Reshaping a nanobody against a ParB/Sulfiredoxin domain

The target, from a Streptosporangiaceae ParB/Sulfiredoxin domain-containing protein: MNRGGGWVNADATAALGGQDHARAAEVEWFQMLAWRWNVSQAKQITAGRTPNGVITTAEWRGMLRMVVIDEIHAESVDLSEPLIAVPVPSGGPLIIDGWHRLHKALSSETETLRAHLLSVDEELTCRMFGGEKGHGWR

The starting nanobody: QVQLQESGGGLVQAGGSLRLSCAASGYPVSSLLTGWYRQAPGKEREFVAAITKSGGPDYADSVKGRFTISRDNAKNTVYLQMNSLKPEDTAVYYCAAQLAGLILFDYWGQGTQVTVSS

Here is the predicted structure of the unmutated complex.
Amino acid sequence: MNRGGGWVNADATAALGGQDHARAAEVEWFQMLAWRWNVSQAKQITAGRTPNGVITTAEWRGMLRMVVIDEIHAESVDLSEPLIAVPVPSGGPLIIDGWHRLHKALSSETETLRAHLLSVDEELTCRMFGGEKGHGWR
Amino acid sequence: QVQLQESGGGLVQAGGSLRLSCAASGYPVSSLLTGWYRQAPGKEREFVAAITKSGGPDYADSVKGRFTISRDNAKNTVYLQMNSLKPEDTAVYYCAAQLAGLILFDYWGQGTQVTVSS
Repeated sequence: MNRGGGWVNADATAALGGQDHARAAEVEWFQMLAWRWNVSQAKQITAGRTPNGVITTAEWRGMLRMVVIDEIHAESVDLSEPLIAVPVPSGGPLIIDGWHRLHKALSSETETLRAHLLSVDEELTCRMFGGEKGHGWR
Repeated sequence: QVQLQESGGGLVQAGGSLRLSCAASGYPVSSLLTGWYRQAPGKEREFVAAITKSGGPDYADSVKGRFTISRDNAKNTVYLQMNSLKPEDTAVYYCAAQLAGLILFDYWGQGTQVTVSS
């Protein structure tokens, strides 16, 4: 199983995981500190959608250093596949899928990538834990 | 507060050329991600092109090789040179701008109509 990037609690399986082997292997997730999102569900929500945003790759270089990157996987990703981001309390977005695409883009001097920014309600739908349920990032 | 004003739209025959301008005010265009979107009647607004703060261009596949985005910092203006126009390029073209660290384009112009006749 191949999963997107993980933060401080990244799993050790098929890119990520280390707890419930069968469920970790079938569900892709992203975690930032005490917050975790279901990336598989985010991909379902955004399937067939036109991306609604653009990121400037250089602006995310700092945060990329906090994400575990599989360098071999990063070489094989498709930069045309839009990233997925969620709203956060500061009002700025957080990328939850596509960190390997960002890594590849920075290495190949690709300056922009297309992205889906989920709505507040969509973020809550994908949130596995973190914050108060039902309020989103307030 | 960024304000954007498009100009240069009009009617052009297929195979022709047109240059759109987006004059920005209230913020230096050199500090923005600036781009163009278009929307044909009954269709979703779609990405056309963007130019980064460093000047790097990006294009939708449907316009690569035909459209060129550029910027003149002294005039605080972004341009879209549209060559080899096709009837399917007919749309309202919107200039849009994004501040650093965001994903959505928060500032939009009023739009300028481009009509390509066959």

The site centers on the target's strand from N52 to T56. To one side lie helix residues E59 and W60, with P93 and L117 nearby. To the other lies the stretch from E109 to R114, rich in charged and polar side chains. Both chains are numbered sequentially, without an antibody numbering scheme.

The binder's CDR3 meets the central strand, where Q98 and the backbone of I103 hydrogen bond to the backbone of target V54. The binder's L33, F47 and F105 gather around that valine, while CDR2 supplies polar contacts with target E59, E111, T112 and R114.

All structures here are models, and the effects on binding are predictions from scoring their interfaces, not measurements. Each trial makes replacements in the best design so far, called the reference.

Problem: What does G56H+I103Y do to the starting design?

Solution: It is predicted to bind much worse, and no reliable complex emerges. In the reference, binder G56 only grazes target E111, but I103 nestles among target G53, I55, W60 and P93. Tyrosine may be too bulky and polar for that hollow, though the histidine could also contribute.

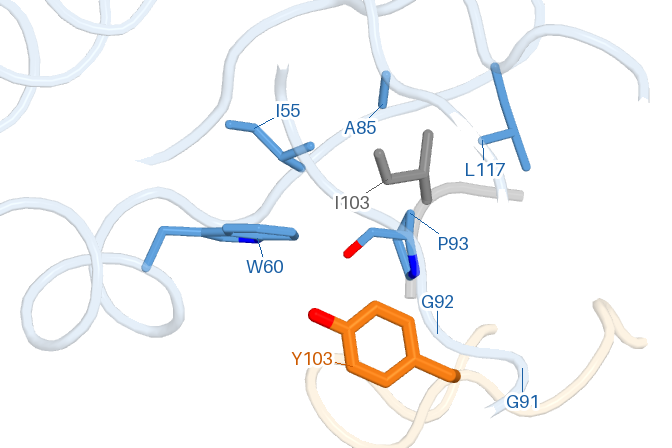
I103Y overlaid on the earlier pose near target I55, W60 and P93, with the old side chain gray, the new one orange and target residues blue. Only one of the repeated predictions is pictured each time, with dashes for its possible hydrogen bonds; the discussion ignores those that don't recur across predictions.

Problem: How does S31K+G56K+L102G compare?

Solution: This variant is predicted to bind better and becomes the reference. In CDR2, K56 now lies against target E111 and hydrogen bonds to the backbone of target E109. A long, positive side chain plausibly suits this acidic loop. Binder position 31 makes no lasting contact before or after, and 102 touches the target only lightly either way. The lysine at 56 is the likeliest contributor, but all three replacements go forward untested individually.

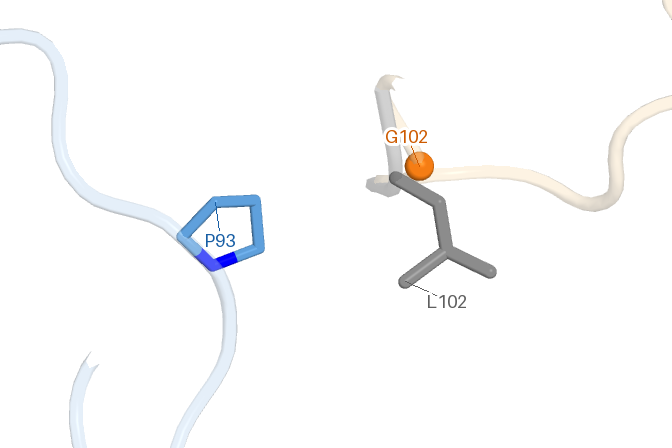
L102G beside target P93.

Problem: What happens with Q98K+L99K in CDR3?

Solution: The pair is predicted to impair binding severely. Binder Q98 hydrogen bonds to the backbone of target V54, whereas K98 merely brushes target V54, T56 and E59. Position 99 has no steady contact in either form. The binder also loses F47's packing on target V54 and K53's salt bridge to target E59, while its E44 gains contacts with target T50. Weakening the hold on the central strand may be the main cost.

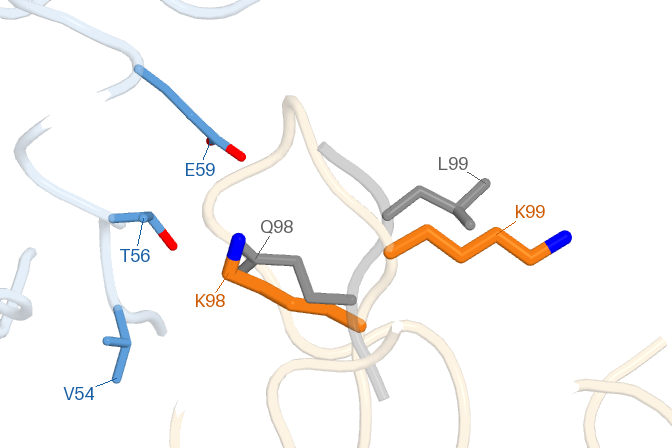
Q98K+L99K with target V54, T56 and E59.

Problem: How does CDR3 respond to G101D+G102S+L104I?

Solution: Predicted binding is far worse, with no dependable pose. The backbone of binder G101 normally hydrogen bonds to target E59, and L104 rests on target N52 and L117. Aspartate could be repelled by that glutamate, and the other replacements could reshape the loop, but their effects cannot be separated.

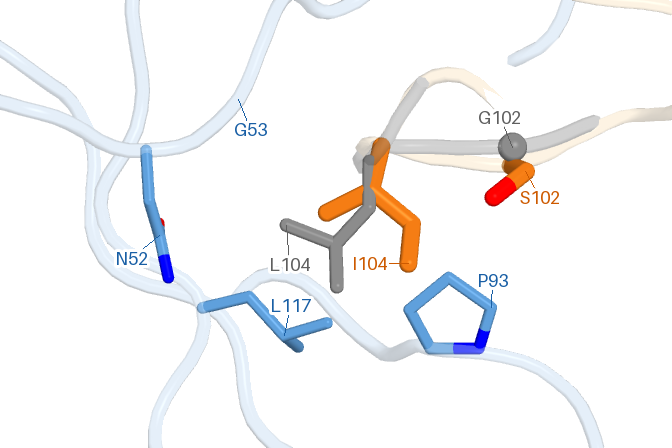
L104I and G102S near target N52, P93 and L117.

Problem: What is the effect of D58N+Q98S+A100F?

Solution: The design is predicted to bind much worse and cannot be placed with confidence. Binder D58 forms a salt bridge with target R114 and a hydrogen bond with target T112; asparagine lacks the charge for the former. Serine at 98 is probably too short to reach the strand, and phenylalanine adds bulk where A100 only skims target E59.

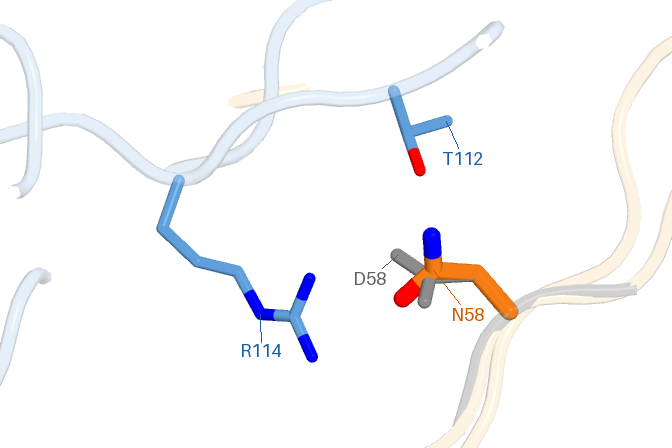
D58N overlaid on the earlier pose beside target T112 and R114.

Problem: Where does L33T+T52Y+A100K lead?

Solution: It is predicted to impair binding heavily, leaving the arrangement uncertain. Binder L33 packs against target V54, and threonine offers less hydrophobic surface. Binder T52 hydrogen bonds to target E111, which a far longer tyrosine may struggle to do. Lysine at 100 might complement target E59, but no benefit shows in this combination.

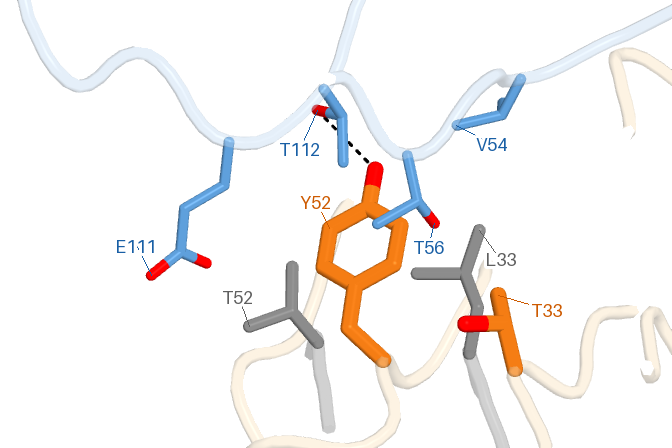
T52Y and L33T with target V54, T56, E111 and T112.

Problem: What follows from Q98A+L99K+I103V?

Solution: Binding is predicted to be far worse, and the model finds no convincing fit. Alanine at 98 cannot make the side-chain hydrogen bond to target V54. Valine at 103 is one carbon smaller than isoleucine and may underfill the space by target I55 and W60. Binder L99 has no steady contact to lose.

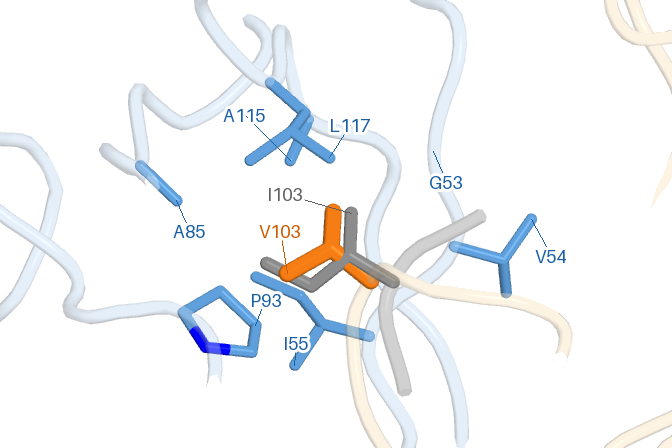
I103V among target G53, I55, P93 and L117.

Problem: How does Y59I+Q98N+I103T fare?

Solution: It is predicted to bind much worse, without a trustworthy pose. Binder Y59 has only a marginal contact with target R114, so the CDR3 replacements look more consequential. Asparagine keeps the amide at 98 but shortens its reach, and threonine at 103 brings a hydroxyl into largely nonpolar surroundings.

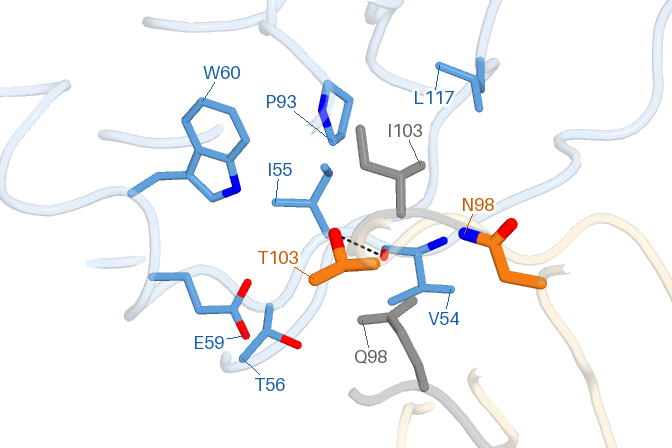
I103T and Q98N near target V54, I55, E59 and W60.

Problem: What about G101T+I103T+L104I?

Solution: These replacements are predicted to impair binding greatly, and the complex is poorly defined. They alter the segment that spans target E59, I55 and L117. Every new side chain branches close to the backbone, which may constrain the loop at 101 and 104, while threonine gives up hydrophobic bulk at 103.

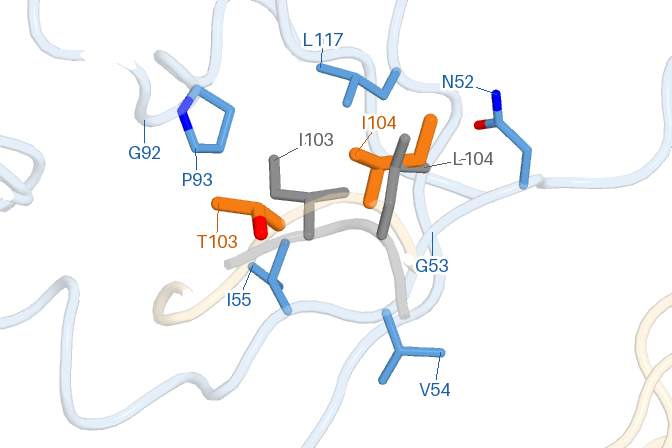
I103T and L104I with target N52, I55, P93 and L117.

Problem: What does A100I+G101L change?

Solution: The variant is predicted to bind far worse, with no settled position on the target. Both original residues are small and sit by target E59, which accepts a hydrogen bond from the backbone of binder G101. Two larger hydrocarbon side chains may crowd that carboxylate while offering it no polar partner.

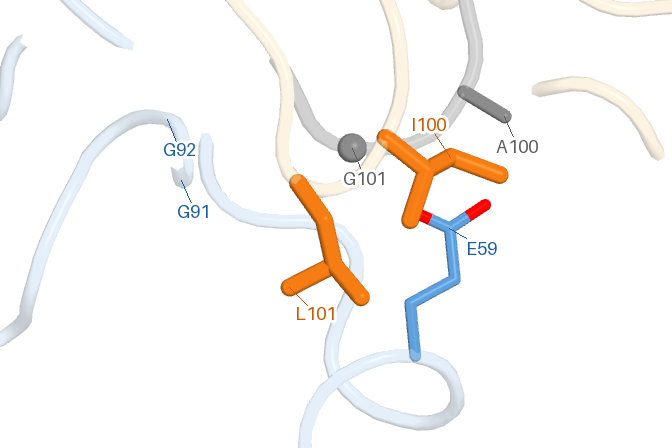
G101L and A100I near target E59, G91 and G92.

Problem: How does the interface take K56R+Q98D+L104T?

Solution: Predicted binding becomes much worse. Binder R56 only brushes target E109 and E111, losing the lysine's hydrogen bond and packing. D98, which cannot ordinarily donate a hydrogen bond, loses contact with the target. T104 keeps target L117 but trades N52 for P93.

Elsewhere, binder L33 moves from target V54 to T56, and the hydrogen bonds from binder G101 to target E59 and binder E44 to target T50 disappear. New contacts, including binder Y37 with the backbone of target N52, suggest a shifted fit that does not compensate.

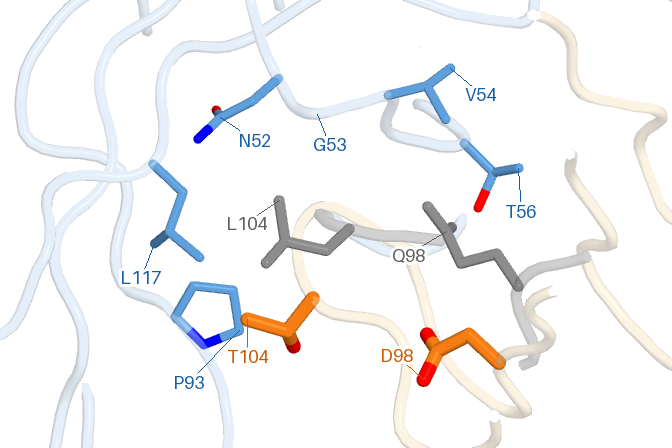
L104T and Q98D with target N52, V54, P93 and L117.

Problem: What comes of S54H+G101Y+L104F?

Solution: The design is predicted to bind far worse, and its pose is unreliable. Rings replace binder S54, which hydrogen bonds to target E111, G101 beside target E59, and L104 against target N52 and L117. Crowding is plausible, though no single position can be blamed.

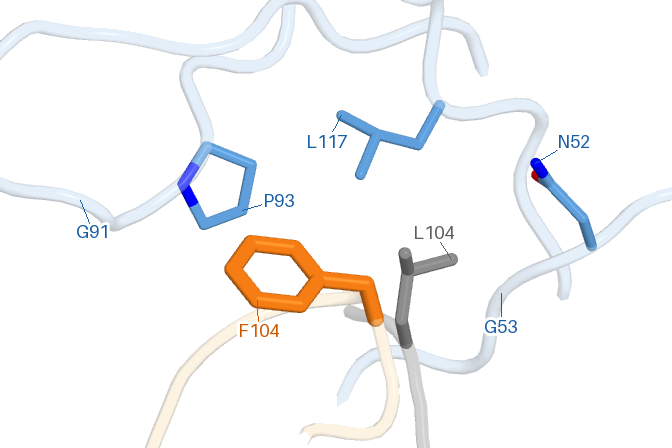
L104F near target N52, P93 and L117.

Problem: What does Q98R+L99R do in CDR3?

Solution: The pair is predicted to improve binding and becomes the reference. Binder R98 keeps the hydrogen bond to the backbone of target V54 and adds one to target T56. R99, like the leucine before it, has no steady contact. Binder E44 and E46 gain contacts with target T50, while K53 loses its salt bridge to target E59.

Q98K+L99K adds the same charge and loses the same salt bridge, yet is predicted to bind much worse. Arginine's longer reach and broad hydrogen-bonding group at 98 probably make the difference, although an indirect effect of 99 remains possible.

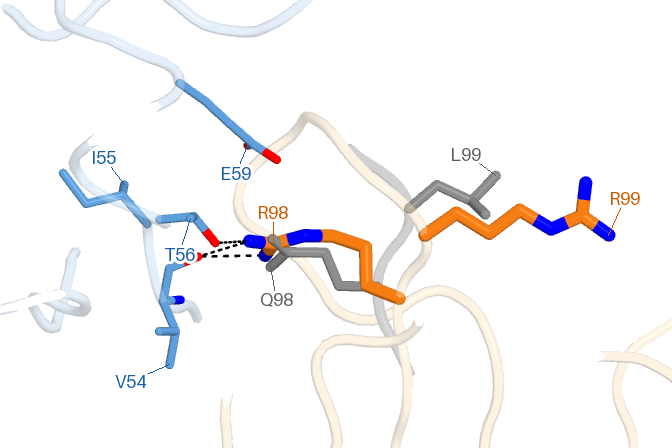
Q98R+L99R with target V54, I55, T56 and E59.

Problem: How does L33H+F105Y affect this reference?

Solution: It is predicted to impair binding sharply, and no credible pose results. Both original residues, one in CDR1 and one in CDR3, press against target V54. Each replacement adds polarity around a side chain that cannot hydrogen bond, which may spoil the hydrophobic cluster.

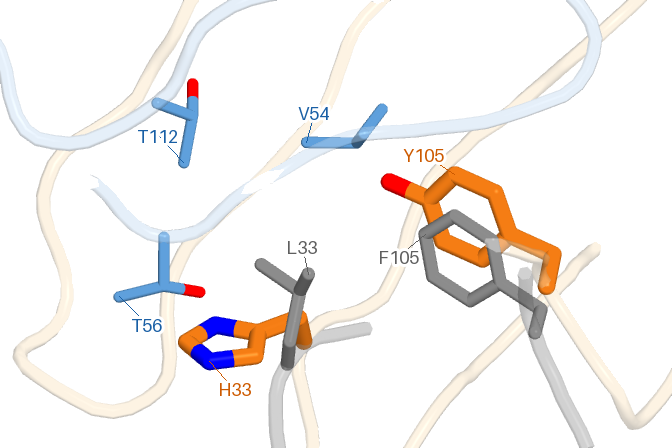
L33H+F105Y near target V54, T56 and T112.

Problem: What happens in CDR2 with S54M+Y59V?

Solution: The variant is predicted to bind much worse. Methionine has no hydroxyl to continue serine's hydrogen bond with target E111 and only grazes it. Binder position 59 loses its faint contact with target R114, and binder E46 no longer rests on target T50. The missing hydrogen bond is the clearest candidate for the decline.

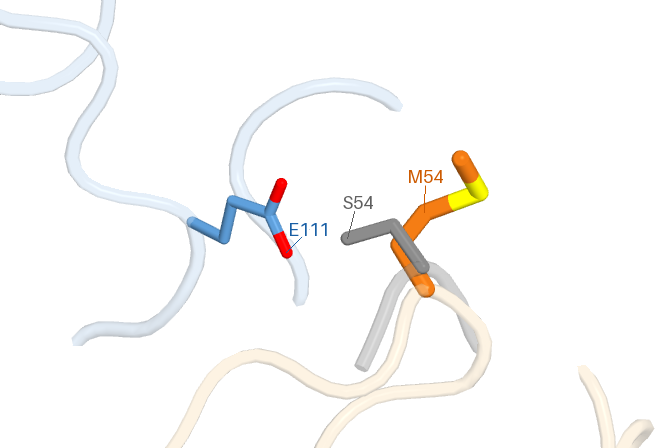
S54M beside target E111.

Problem: How does T52Q+K56R perform?

Solution: Predicted binding is far worse, with no clear docking arrangement. Binder T52 and K56 both engage target E111, and K56 also bonds to the backbone of target E109. The replacements preserve polarity and charge but are larger, suggesting that geometry matters at this loop too.

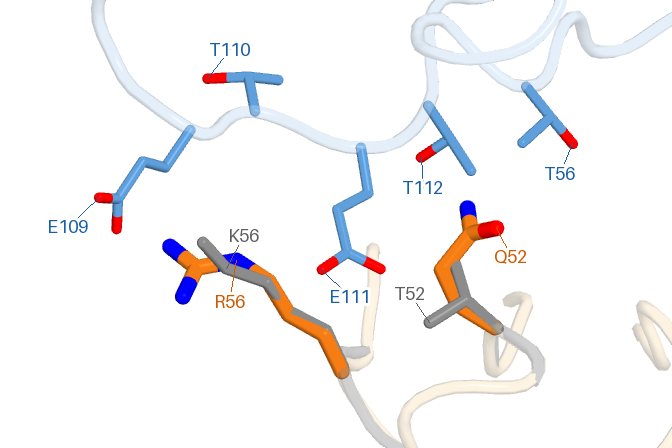
K56R and T52Q overlaid on the earlier pose near target E109, T110 and E111.

Problem: What is the result of Y59F+G101N?

Solution: Binding is predicted to stay about the same, so the reference is kept. Binder F59 skims target R114 as tyrosine does. N101 packs against target E59 in place of glycine's backbone hydrogen bond, and binder E46 loses its packing on target T50. Apparently neither the hydroxyl at 59 nor glycine at 101 is essential.

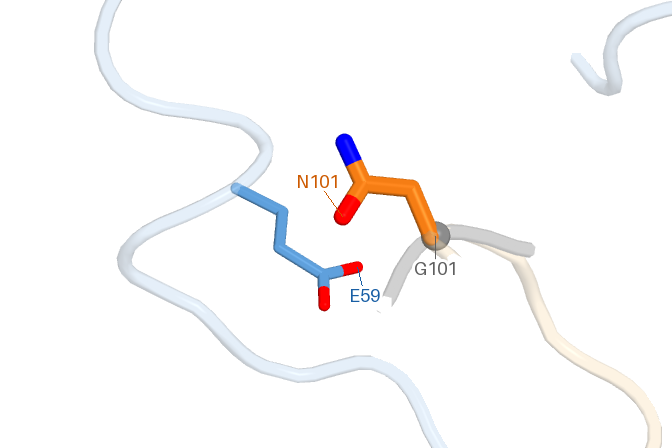
G101N beside target E59.

Problem: What does T52R+G101S bring?

Solution: It is predicted to bind much worse, and the model cannot place it reliably. Arginine complements target E111 in charge but may be too long for the spot where threonine hydrogen bonds. Serine might disturb the backbone contact with target E59, though asparagine's tolerance at 101 points more toward position 52.

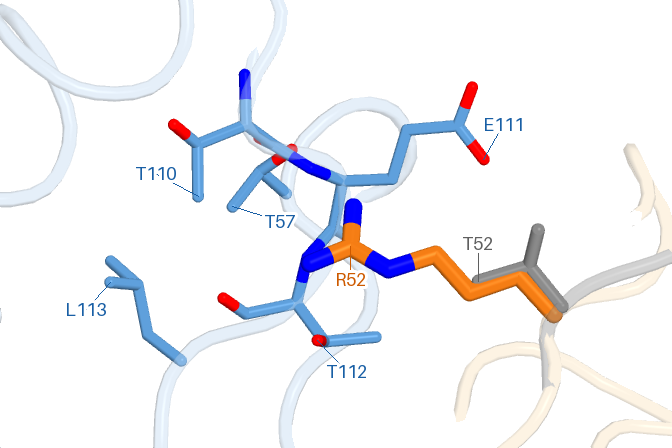
T52R overlaid on the earlier pose near target T110, E111 and T112.

The best design carries S31K+G56K+Q98R+L99R+L102G: QVQLQESGGGLVQAGGSLRLSCAASGYPVSKLLTGWYRQAPGKEREFVAAITKSGKPDYADSVKGRFTISRDNAKNTVYLQMNSLKPEDTAVYYCAARRAGGILFDYWGQGTQVTVSS

It is predicted to bind far better than the start, with moderate confidence in the modelled interface.

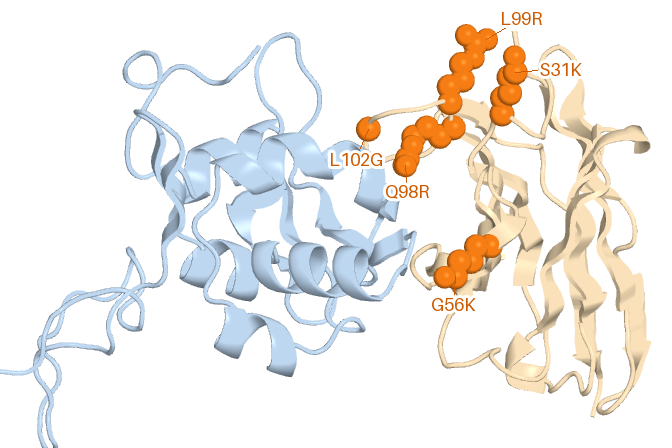
The final complex, with the target pale blue, the binder pale orange and side chains that differ from the start shown as orange spheres.

The predictions favor a binder that holds the target's central strand with both hydrogen bonds and hydrophobic packing. Binder I103 pairs with the backbone of target V54 and fills the space by I55, W60 and P93, while binder L104 covers target N52 and L117. Nonpolar residues at binder 33, 47 and 105 surround target V54, and arginine at binder 98 reaches both V54 and T56. Glycine at binder 101 suits target E59, with asparagine tolerated alongside Y59F.

In CDR2, the predictions favor small hydroxyl side chains at 52 and 54 for target E111, lysine at 56 for the E109 to E111 loop, and aspartate at 58 for target T112 and R114. The binder's framework residues 44 to 46 add contacts at target T50.

Because replacements come in groups, the cautions for individual positions are inferences. The predictions argue against enlarging binder 52 or 54, adding polarity around target V54, shortening the side chain at binder 98, or changing the shape of binder 103 and 104. They also discourage treating lysine and arginine as interchangeable: the favored design has lysine at 56 and arginine at 98.